Engineer: The target is a DUF2203 family protein from Paenibacillaceae.

Its sequence: MRKQFTVEEANALLPVLTTELEALRRIKREFAAVYTELTNRKRTMTEDDRRREDPFFELECRMDFLQVEAGTRMGNIDRQGAELKDIDLGLVDFPAVLEGTEVLLCWRLGEPEVAFYHGPEDGFRGRRPLG

The starting nanobody, numbered sequentially along the chain: QVQLQESGGGLVQTGGSLRLSCKASGRTFSLYGMAWSRQAPGKQREFVASIQSYNGRTYYSGSVKGRFTVSRDNAKETVYLQMNDLKPEDSAVYYCAADLFGLYRDNVEGADYWGRGTQVTVSS

Co-folded model of the target and the binder:
């Protein structure tokens, strides 16, 4: 059974969620960059270089570290009861009940407050203003 | 680069079932959230279902909820879509999509990688 948020409770989380989402966006960008560098270096390696023990250790370790950091950040969001929907767009939903109906409060990174909601099956594109 | 290949499409009668597979190739499959979308002729591509990388949470569009089930097998680097109680309106090309650190997507156009699609045709 998941937590049900009031608008006030969801708004109280926005500073924490902003911190986590900004970190996740940086982590995703860095992961992509490290992956690209690893791919390029493997393409330029000779067969003799490929026989060497673990020539890409540092890059692979960096990717592993970024993976752990991402998991920690996503876990922090999940433990609040919020539902992370999209890292690139910064979309977070909060389970809620409005006038007896289950809905999702909807917030996008950069919006100053939770001002929208949608049905469980409508998504961001179908969100409606609160009030 | 992650490459995605769908399979399992075909012709099926109304009320029937199909299981689609999407085999991923590339590094770190377990880090990618996976989604299915579909596009019928003359219509926009629409979200069908997704499964997150981190917590395995699944999401469904309203038109398929209760009939379709998305799942993944990280060891086989494959995501599946079990489609039950198929209807003619489910006829479409079904696409697999992947997104790093994988999340539910309301806008199906935002995924990092896409497969070529597999045709599903549901006859009356």
């Amino acid at each position: 059974m998941r937590k049900q948020f009031t608008v006030e409770e969801a708004n109280a989380l926005l500073p924490v969620l902003t911190t986590e989402l900004e970190a996740l966006r940086r982590i995703k960008r860095e992961f992509a960059a490290v992956y690209t560098e690893l791919t390029n270096r493997k393409r330029t390696m000779t067969e003799d270089d490929r026989r060497r023990e673990d020539p890409f250790f540092e890059l692979e370790c960096r990717m592993d570290f970024l993976q752990v950091e991402a998991g920690t950040r996503m876990g922090n969001i999940d433990r609040q009861g919020a539902e992370l929907k999209d890292i690139d767009l910064g979309l977070v939903d909060f389970p809620a009940v409005l006038e007896g109906t289950e809905v999702l409060l909807c917030w996008r990174l950069g919006e100053p407050e939770v001002a929208f909601y949608h049905g469980p099956e409508d998504g961001f594109r179908g969100r409606r203003p609160l009030g | 680069q992650v490459q995605l290949q769908e399979s399992g499409g075909g012709l099926v009668q109304t009320g029937g079932s199909l299981r689609l597979s999407c085999k991923a190739s590339g590094r770190t499959f377990s880090l990618y959230g996976m989604a299915w979308s579909r596009q019928a002729p003359g219509k926009q591509r629409e979200f069908v279902a997704s499964i997150q990388s981190y917590n395995g949470r699944t999401y469904y569009s309203g038109s398929v909820k209760g009939r379709f089930t998305v799942s993944r097998d990280n060891a086989k680097e494959t995501v599946y879509l079990q489609m039950n109680d198929l209807k003619p309106e489910d006829s479409a090309v079904y696409y697999c999509a992947a997104d790093l650190f994988g999340l539910y997507r309301d806008n199906v156009e935002g995924a990092d990688y896409w497969g070529r699609g597999t045709q599903v045709t549901v006859s009356s």

Analyst: All structures and effects on binding here are a prediction model's informed guesses, not measurements.

Engineer: The first round changes V to I at position 108, in CDR3. Does the binder hold the target more firmly?

Analyst: Yes, it is predicted to, and this design becomes the parent. Neither side chain touches the target consistently. Elsewhere, binder N55 gains a hydrogen bond to target D78, and binder R57 a salt bridge to target E83. The larger isoleucine may act indirectly, by adjusting how the loops sit.

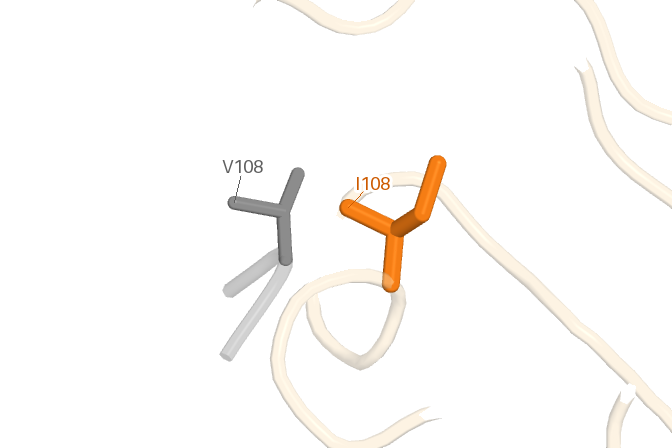
V to I at position 108, with no target residue near enough to draw; close-ups show old side chains in gray, new ones in orange and target residues in blue. The close-ups each come from a single predicted structure, whose polar contacts are dashed; the text counts only contacts that most of the models share.

Engineer: What happens with R to I at position 27, in CDR1, together with R to E at position 57, in CDR2?

Analyst: Binding probably deteriorates sharply, so the parent stays. Binder R27 only grazes target L38 and E60, whereas R57 forms salt bridges with target D78 and E83. The variant cannot be placed reliably on the target. Putting a negative charge beside those acids is a plausible cause, but the two replacements aren't separated.

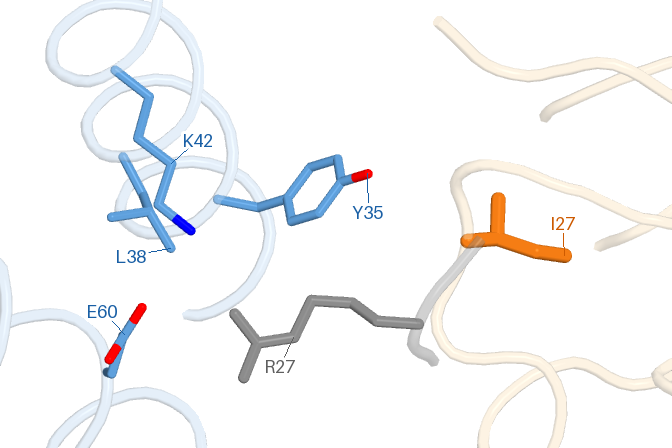
R to I at position 27, overlaid on the parent's pose, with target Y35, L38, K42 and E60.

Engineer: Should N to S at position 107, in CDR3, go into affinity maturation?

Analyst: No, it is predicted to undermine binding, and it is left out. The asparagine rests against D86, on a target strand, while serine makes no lasting contact. It is also polar, but perhaps too short to reach.

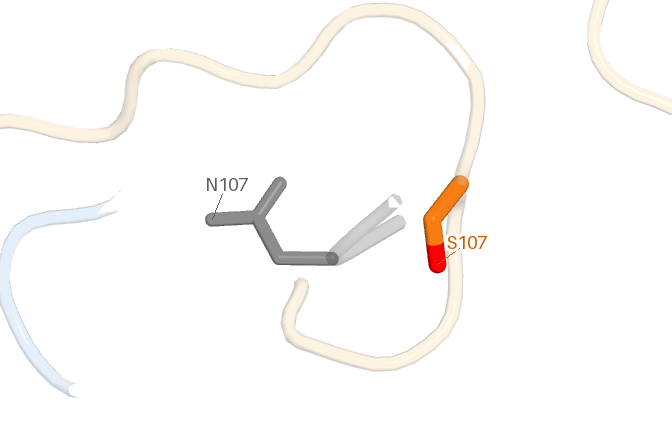
N to S at position 107, with the parent overlaid on the new pose and no target residue near enough to draw.

Engineer: True or false: R to K at position 105 plus D to W at position 106, both in CDR3, weakens the binder.

Analyst: True, predicted binding is far weaker, and both are dropped. Binder R105 forms a salt bridge with target E121. Binder D106 lies against target G123 and F124, hydrogen bonding to the F124 backbone. With both replaced, no trustworthy pose emerges. Lysine keeps the charge but changes its geometry, and tryptophan puts a bulky ring against this target loop; either could be responsible.

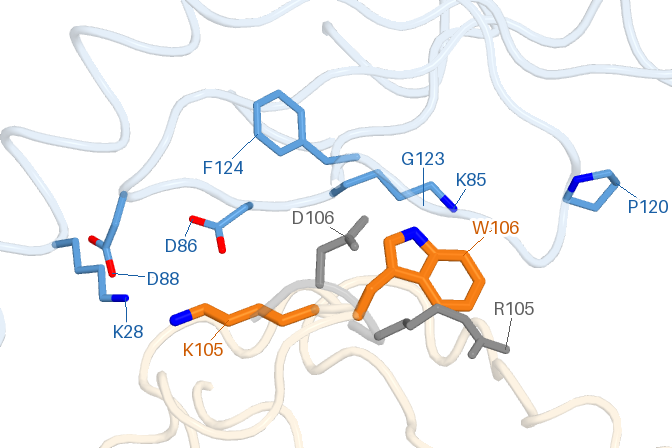
R to K at position 105 and D to W at position 106, with target residues including K85, D86, G123 and F124.

Engineer: With D to E at both positions 99 and 106, in CDR3, would the grip be firmer?

Analyst: Yes, the model predicts a firmer grip, and this becomes the parent. Binder E99 behaves like the aspartate, pairing with target K28 while sitting near the like-charged D88. Binder E106 gives up the contacts with target F124, keeps G123 and now packs against K85 and L91, despite the negative D93 nearby. Its extra methylene may supply useful reach, though this round alone can't divide the credit.

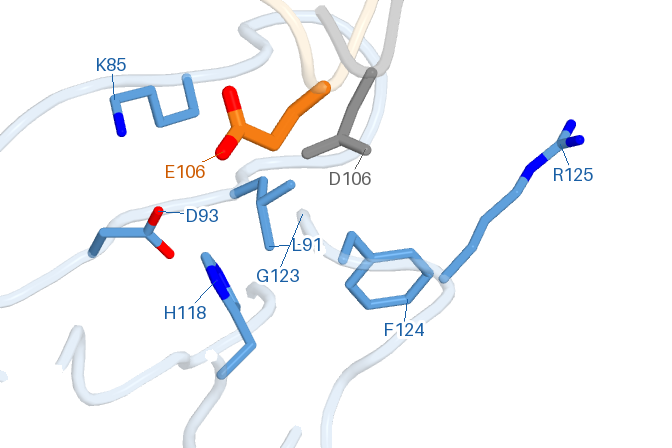
D to E at position 106, with target residues including K85, L91, D93, G123 and F124.

Engineer: What does L to P at position 100, in CDR3, do to binding?

Analyst: It probably deteriorates greatly, so leucine stays. Leucine packs against K28 and F31 on a target helix, and proline holds neither. The binder shifts: its R27 moves toward target E60 and D64, while its L31 leaves target F31 and its Y59 leaves target K85. Proline's short ring and constrained backbone may both fit poorly here.

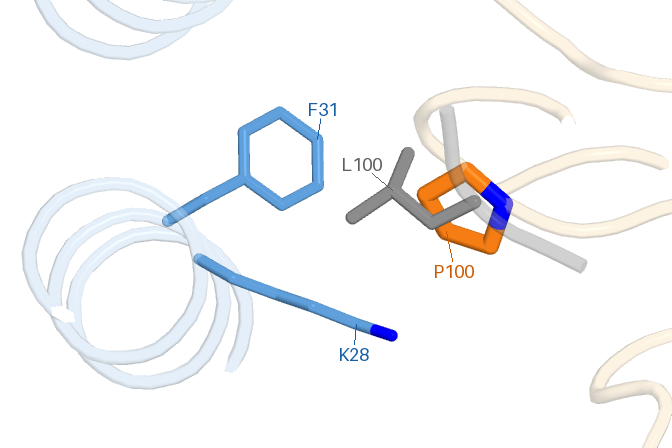
L to P at position 100, with target K28 and F31.

Engineer: Is E back to D at position 106 worth taking forward?

Analyst: No, it is predicted to undermine binding severely. Aspartate recovers the backbone hydrogen bond to target F124 but loses K85 and L91. Binder Y104 also loses its hydrogen bond to the backbone of target L84. Since E99 is still present, this isolates glutamate at 106 as important to the parent, probably for its length, as the charge is the same.

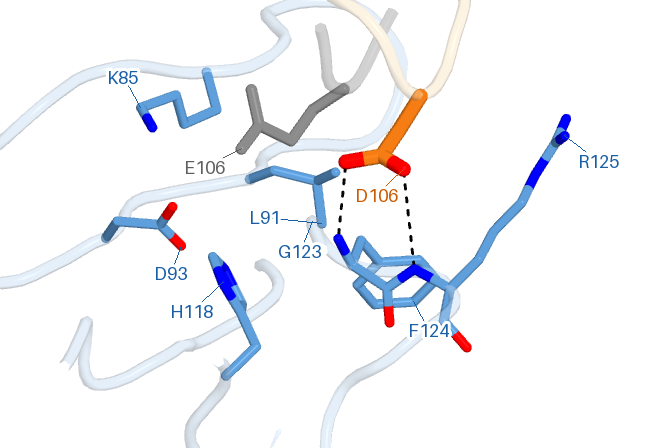
E to D at position 106, with target residues including K85, L91, G123 and F124.

Engineer: True or false: combining E to D at position 106 with N to S at position 107 makes a weaker binder.

Analyst: True, much weaker in the prediction, and the parent is unchanged. Binder D106 merely brushes target G123 and F124, and S107 loses target D86. Binder Y104 comes away from target L84, although binder L103 now touches it. Shortening both neighbours seems to loosen CDR3 from the target strand.

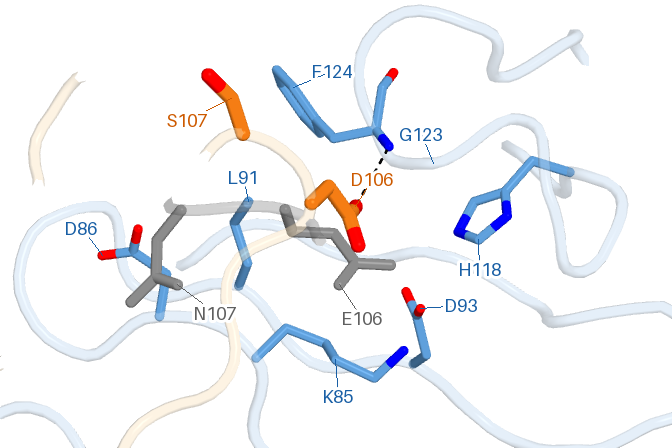
E to D at position 106 and N to S at position 107, with target residues including K85, D86, L91 and G123.

Engineer: Would Y to Q at position 32, in CDR1, with G to S at position 102, in CDR3, tighten the hold?

Analyst: No, the modelled hold is far looser, and neither is kept. Neither original residue has a stable target contact, nor does the serine. Glutamine reaches target M74, but the binder shifts and its L31 loses target F31 and Q67. The tyrosine or glycine may support the loops' shape, though the pair doesn't show which.

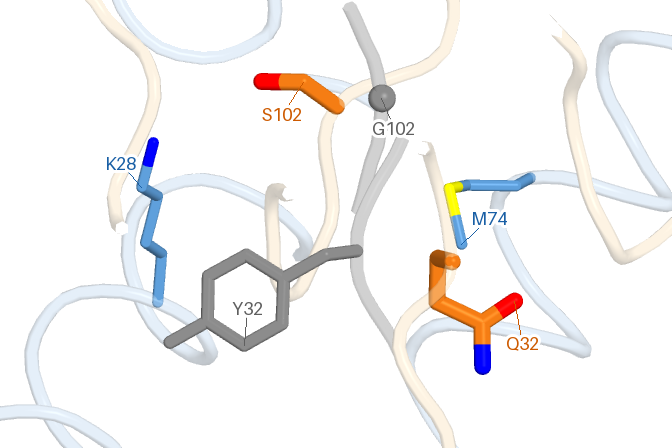
Y to Q at position 32 and G to S at position 102, with target K28 and M74.

Engineer: How does binding respond to R to S at position 57?

Analyst: It probably falls steeply, so arginine remains. The small, neutral serine loses the salt bridges to target D78 and E83 and makes no lasting contact instead. Binder Y59 also leaves target K85, and binder E106 leaves target L91. A long, positive side chain seems to anchor CDR2 between those acids, which fits the earlier variant carrying glutamate here.

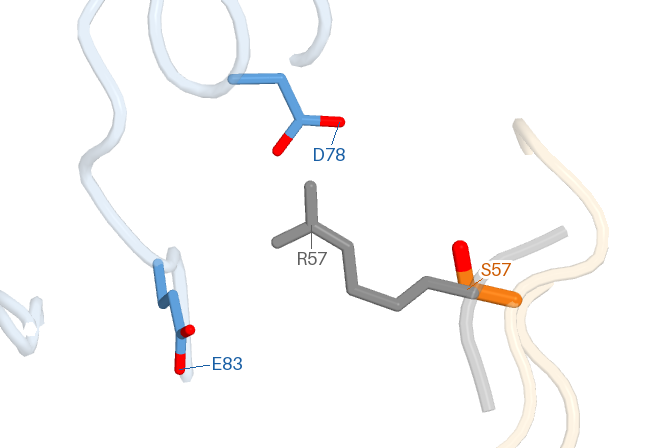
R to S at position 57, with target D78 and E83.

Engineer: Should N to S at position 107 be adopted on the current parent, which carries E99 and E106?

Analyst: No, the predicted loss is large this time. Contact with target D86 disappears again, along with binder E106's packing on target K85 and binder Y104's hydrogen bond to target L84. Asparagine may help hold this whole stretch against the strand.

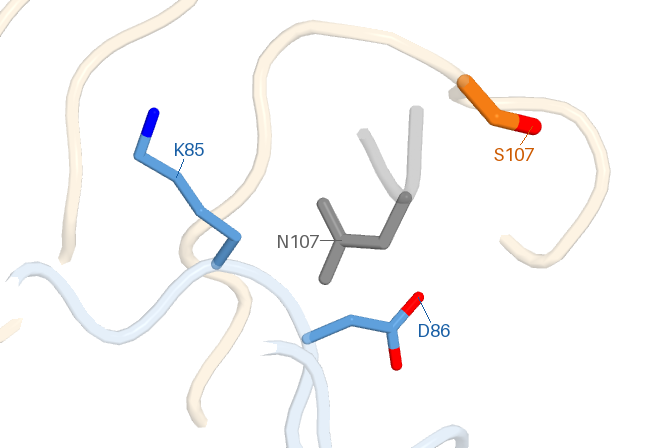
N to S at position 107, with target K85 and D86.

Engineer: True or false: L to P at position 100 together with N to S at position 107 weakens binding.

Analyst: True, it is expected to be far weaker, and both are discarded. Here proline touches target F31 and makes a backbone hydrogen bond to Q67, but misses K28. Serine again loses target D86. The binder shifts, with its R27 and T28 engaging target D64, and these new contacts apparently don't compensate.

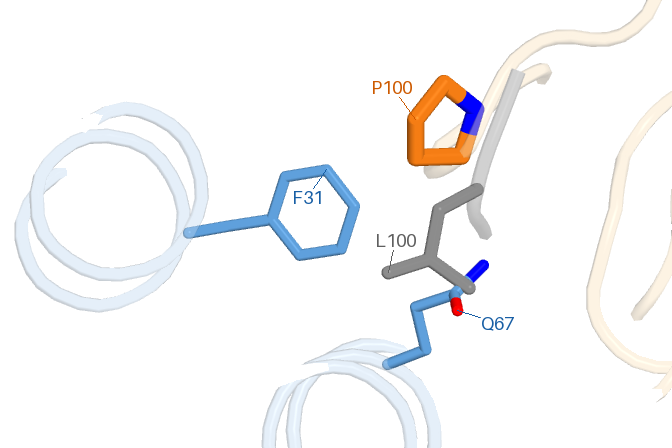
L to P at position 100, with the parent overlaid on the new pose, beside target F31 and Q67.

Engineer: With E to Q at position 106, would the binder hold on more firmly?

Analyst: No, much less firmly by prediction, so glutamate stays. Glutamine avoids the like-charge encounter with target D93, but leaves K85, L91 and G123 to touch E121 and hydrogen bond to the P120 backbone. Length alone isn't enough. Taken with the aspartate result, this suggests a need for both reach and negative charge, perhaps because target K85 is positive.

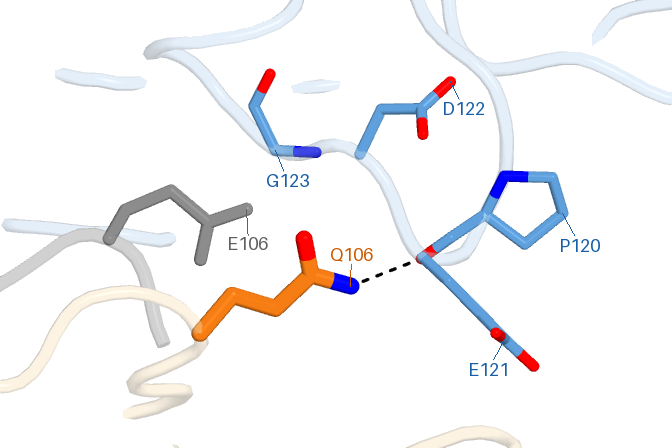
E to Q at position 106, with the parent overlaid on the new pose, beside target P120, E121, D122 and G123.

Engineer: What follows from L to I at position 31, in CDR1, plus L to F at position 100?

Analyst: Binding probably worsens a great deal, and both leucines are retained. Binder I31 keeps the contacts with target F31 and Q67. Binder F100 keeps target F31 but trades K28 for Y35. Losing K28 echoes the proline variants, so leucine's shape may matter, but an effect of isoleucine's branching can't be excluded.

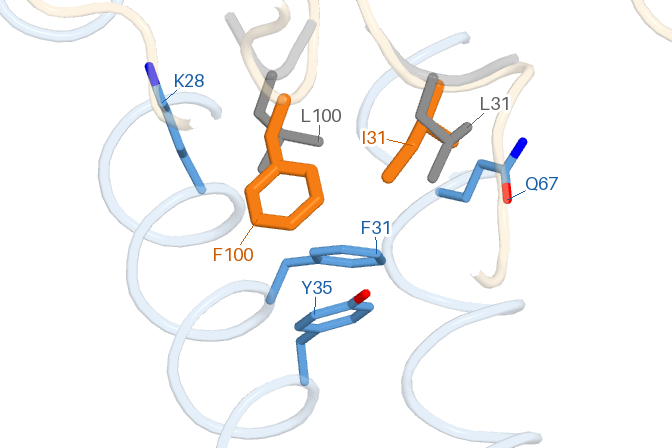
L to I at position 31 and L to F at position 100, with target K28, F31, Y35 and Q67.

Engineer: Does N to Y at position 55, in CDR2, belong in affinity maturation?

Analyst: No, it is expected to hurt binding badly, and it is set aside. Tyrosine packs against target M74 and D78 but forfeits asparagine's hydrogen bond to D78. In CDR3, binder E106 loses target K85 and L91. The larger ring may alter how the binder sits, at a cost to contacts elsewhere.

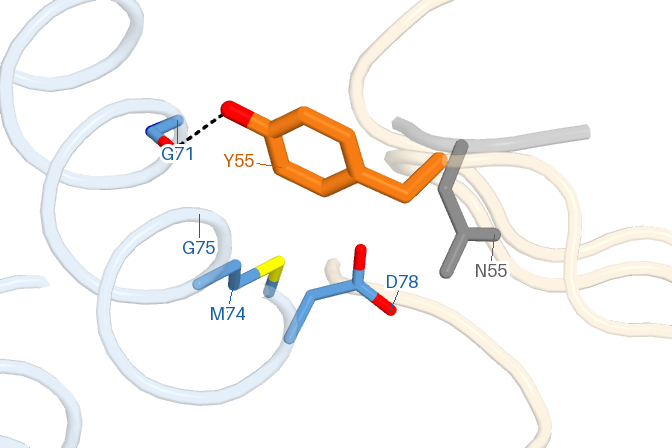
N to Y at position 55, with target G71, M74, G75 and D78.

Engineer: True or false: Y to F at position 54, in CDR2, makes the binder weaker.

Analyst: True, far weaker in the model, so tyrosine stays. Both rings pack against target M74, and binder E106 loses its contact with target K85. These contacts don't explain why removing a hydroxyl costs so much.

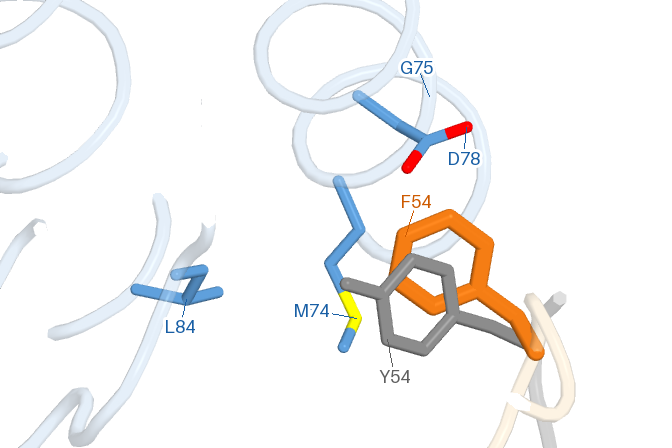
Y to F at position 54, with target M74, G75, D78 and L84.

Engineer: Which design is best overall?

Analyst: The one from round five, with V to I at position 108 and D to E at positions 99 and 106. It is predicted to bind far better than the start, with moderate confidence in its interface.

Its sequence: QVQLQESGGGLVQTGGSLRLSCKASGRTFSLYGMAWSRQAPGKQREFVASIQSYNGRTYYSGSVKGRFTVSRDNAKETVYLQMNDLKPEDSAVYYCAAELFGLYRENIEGADYWGRGTQVTVSS

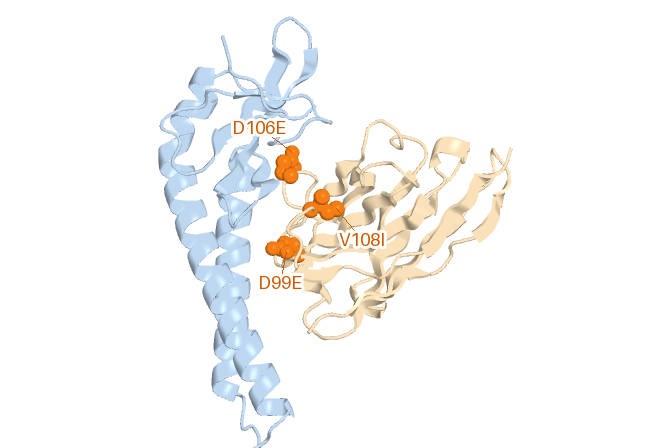
The final complex, with the target in pale blue, the binder in pale orange and side chains that differ from the start as orange spheres.

Engineer: What does this target want from a binder?

Analyst: On the target's helices, the predictions favor hydrophobic packing: leucines at binder positions 31 and 100 around target F31, and tyrosine at 54 against target M74. Binder F101, never varied, lies across target I27, K28, F31, A70, M74 and I87, and an acid at 99 pairs with target K28.

Facing the acidic target D78 and E83, they favor arginine at 57 and the compact, hydrogen-bonding asparagine at 55. Along the target's L84 to D86 strand, they favor glutamate at 106 and asparagine at 107, with binder Y104 bonding to the strand's backbone and binder R105 pairing with target E121. Isoleucine at 108 seems to help indirectly.

They disfavor proline at 100, losing the positive charge at 57, a bulky ring at 55, removing the hydroxyl at 54, shortening 106 or 107, and neutralizing 106. Even conservative replacements can be costly in the model, and a new contact is no gain if established ones are lost with it.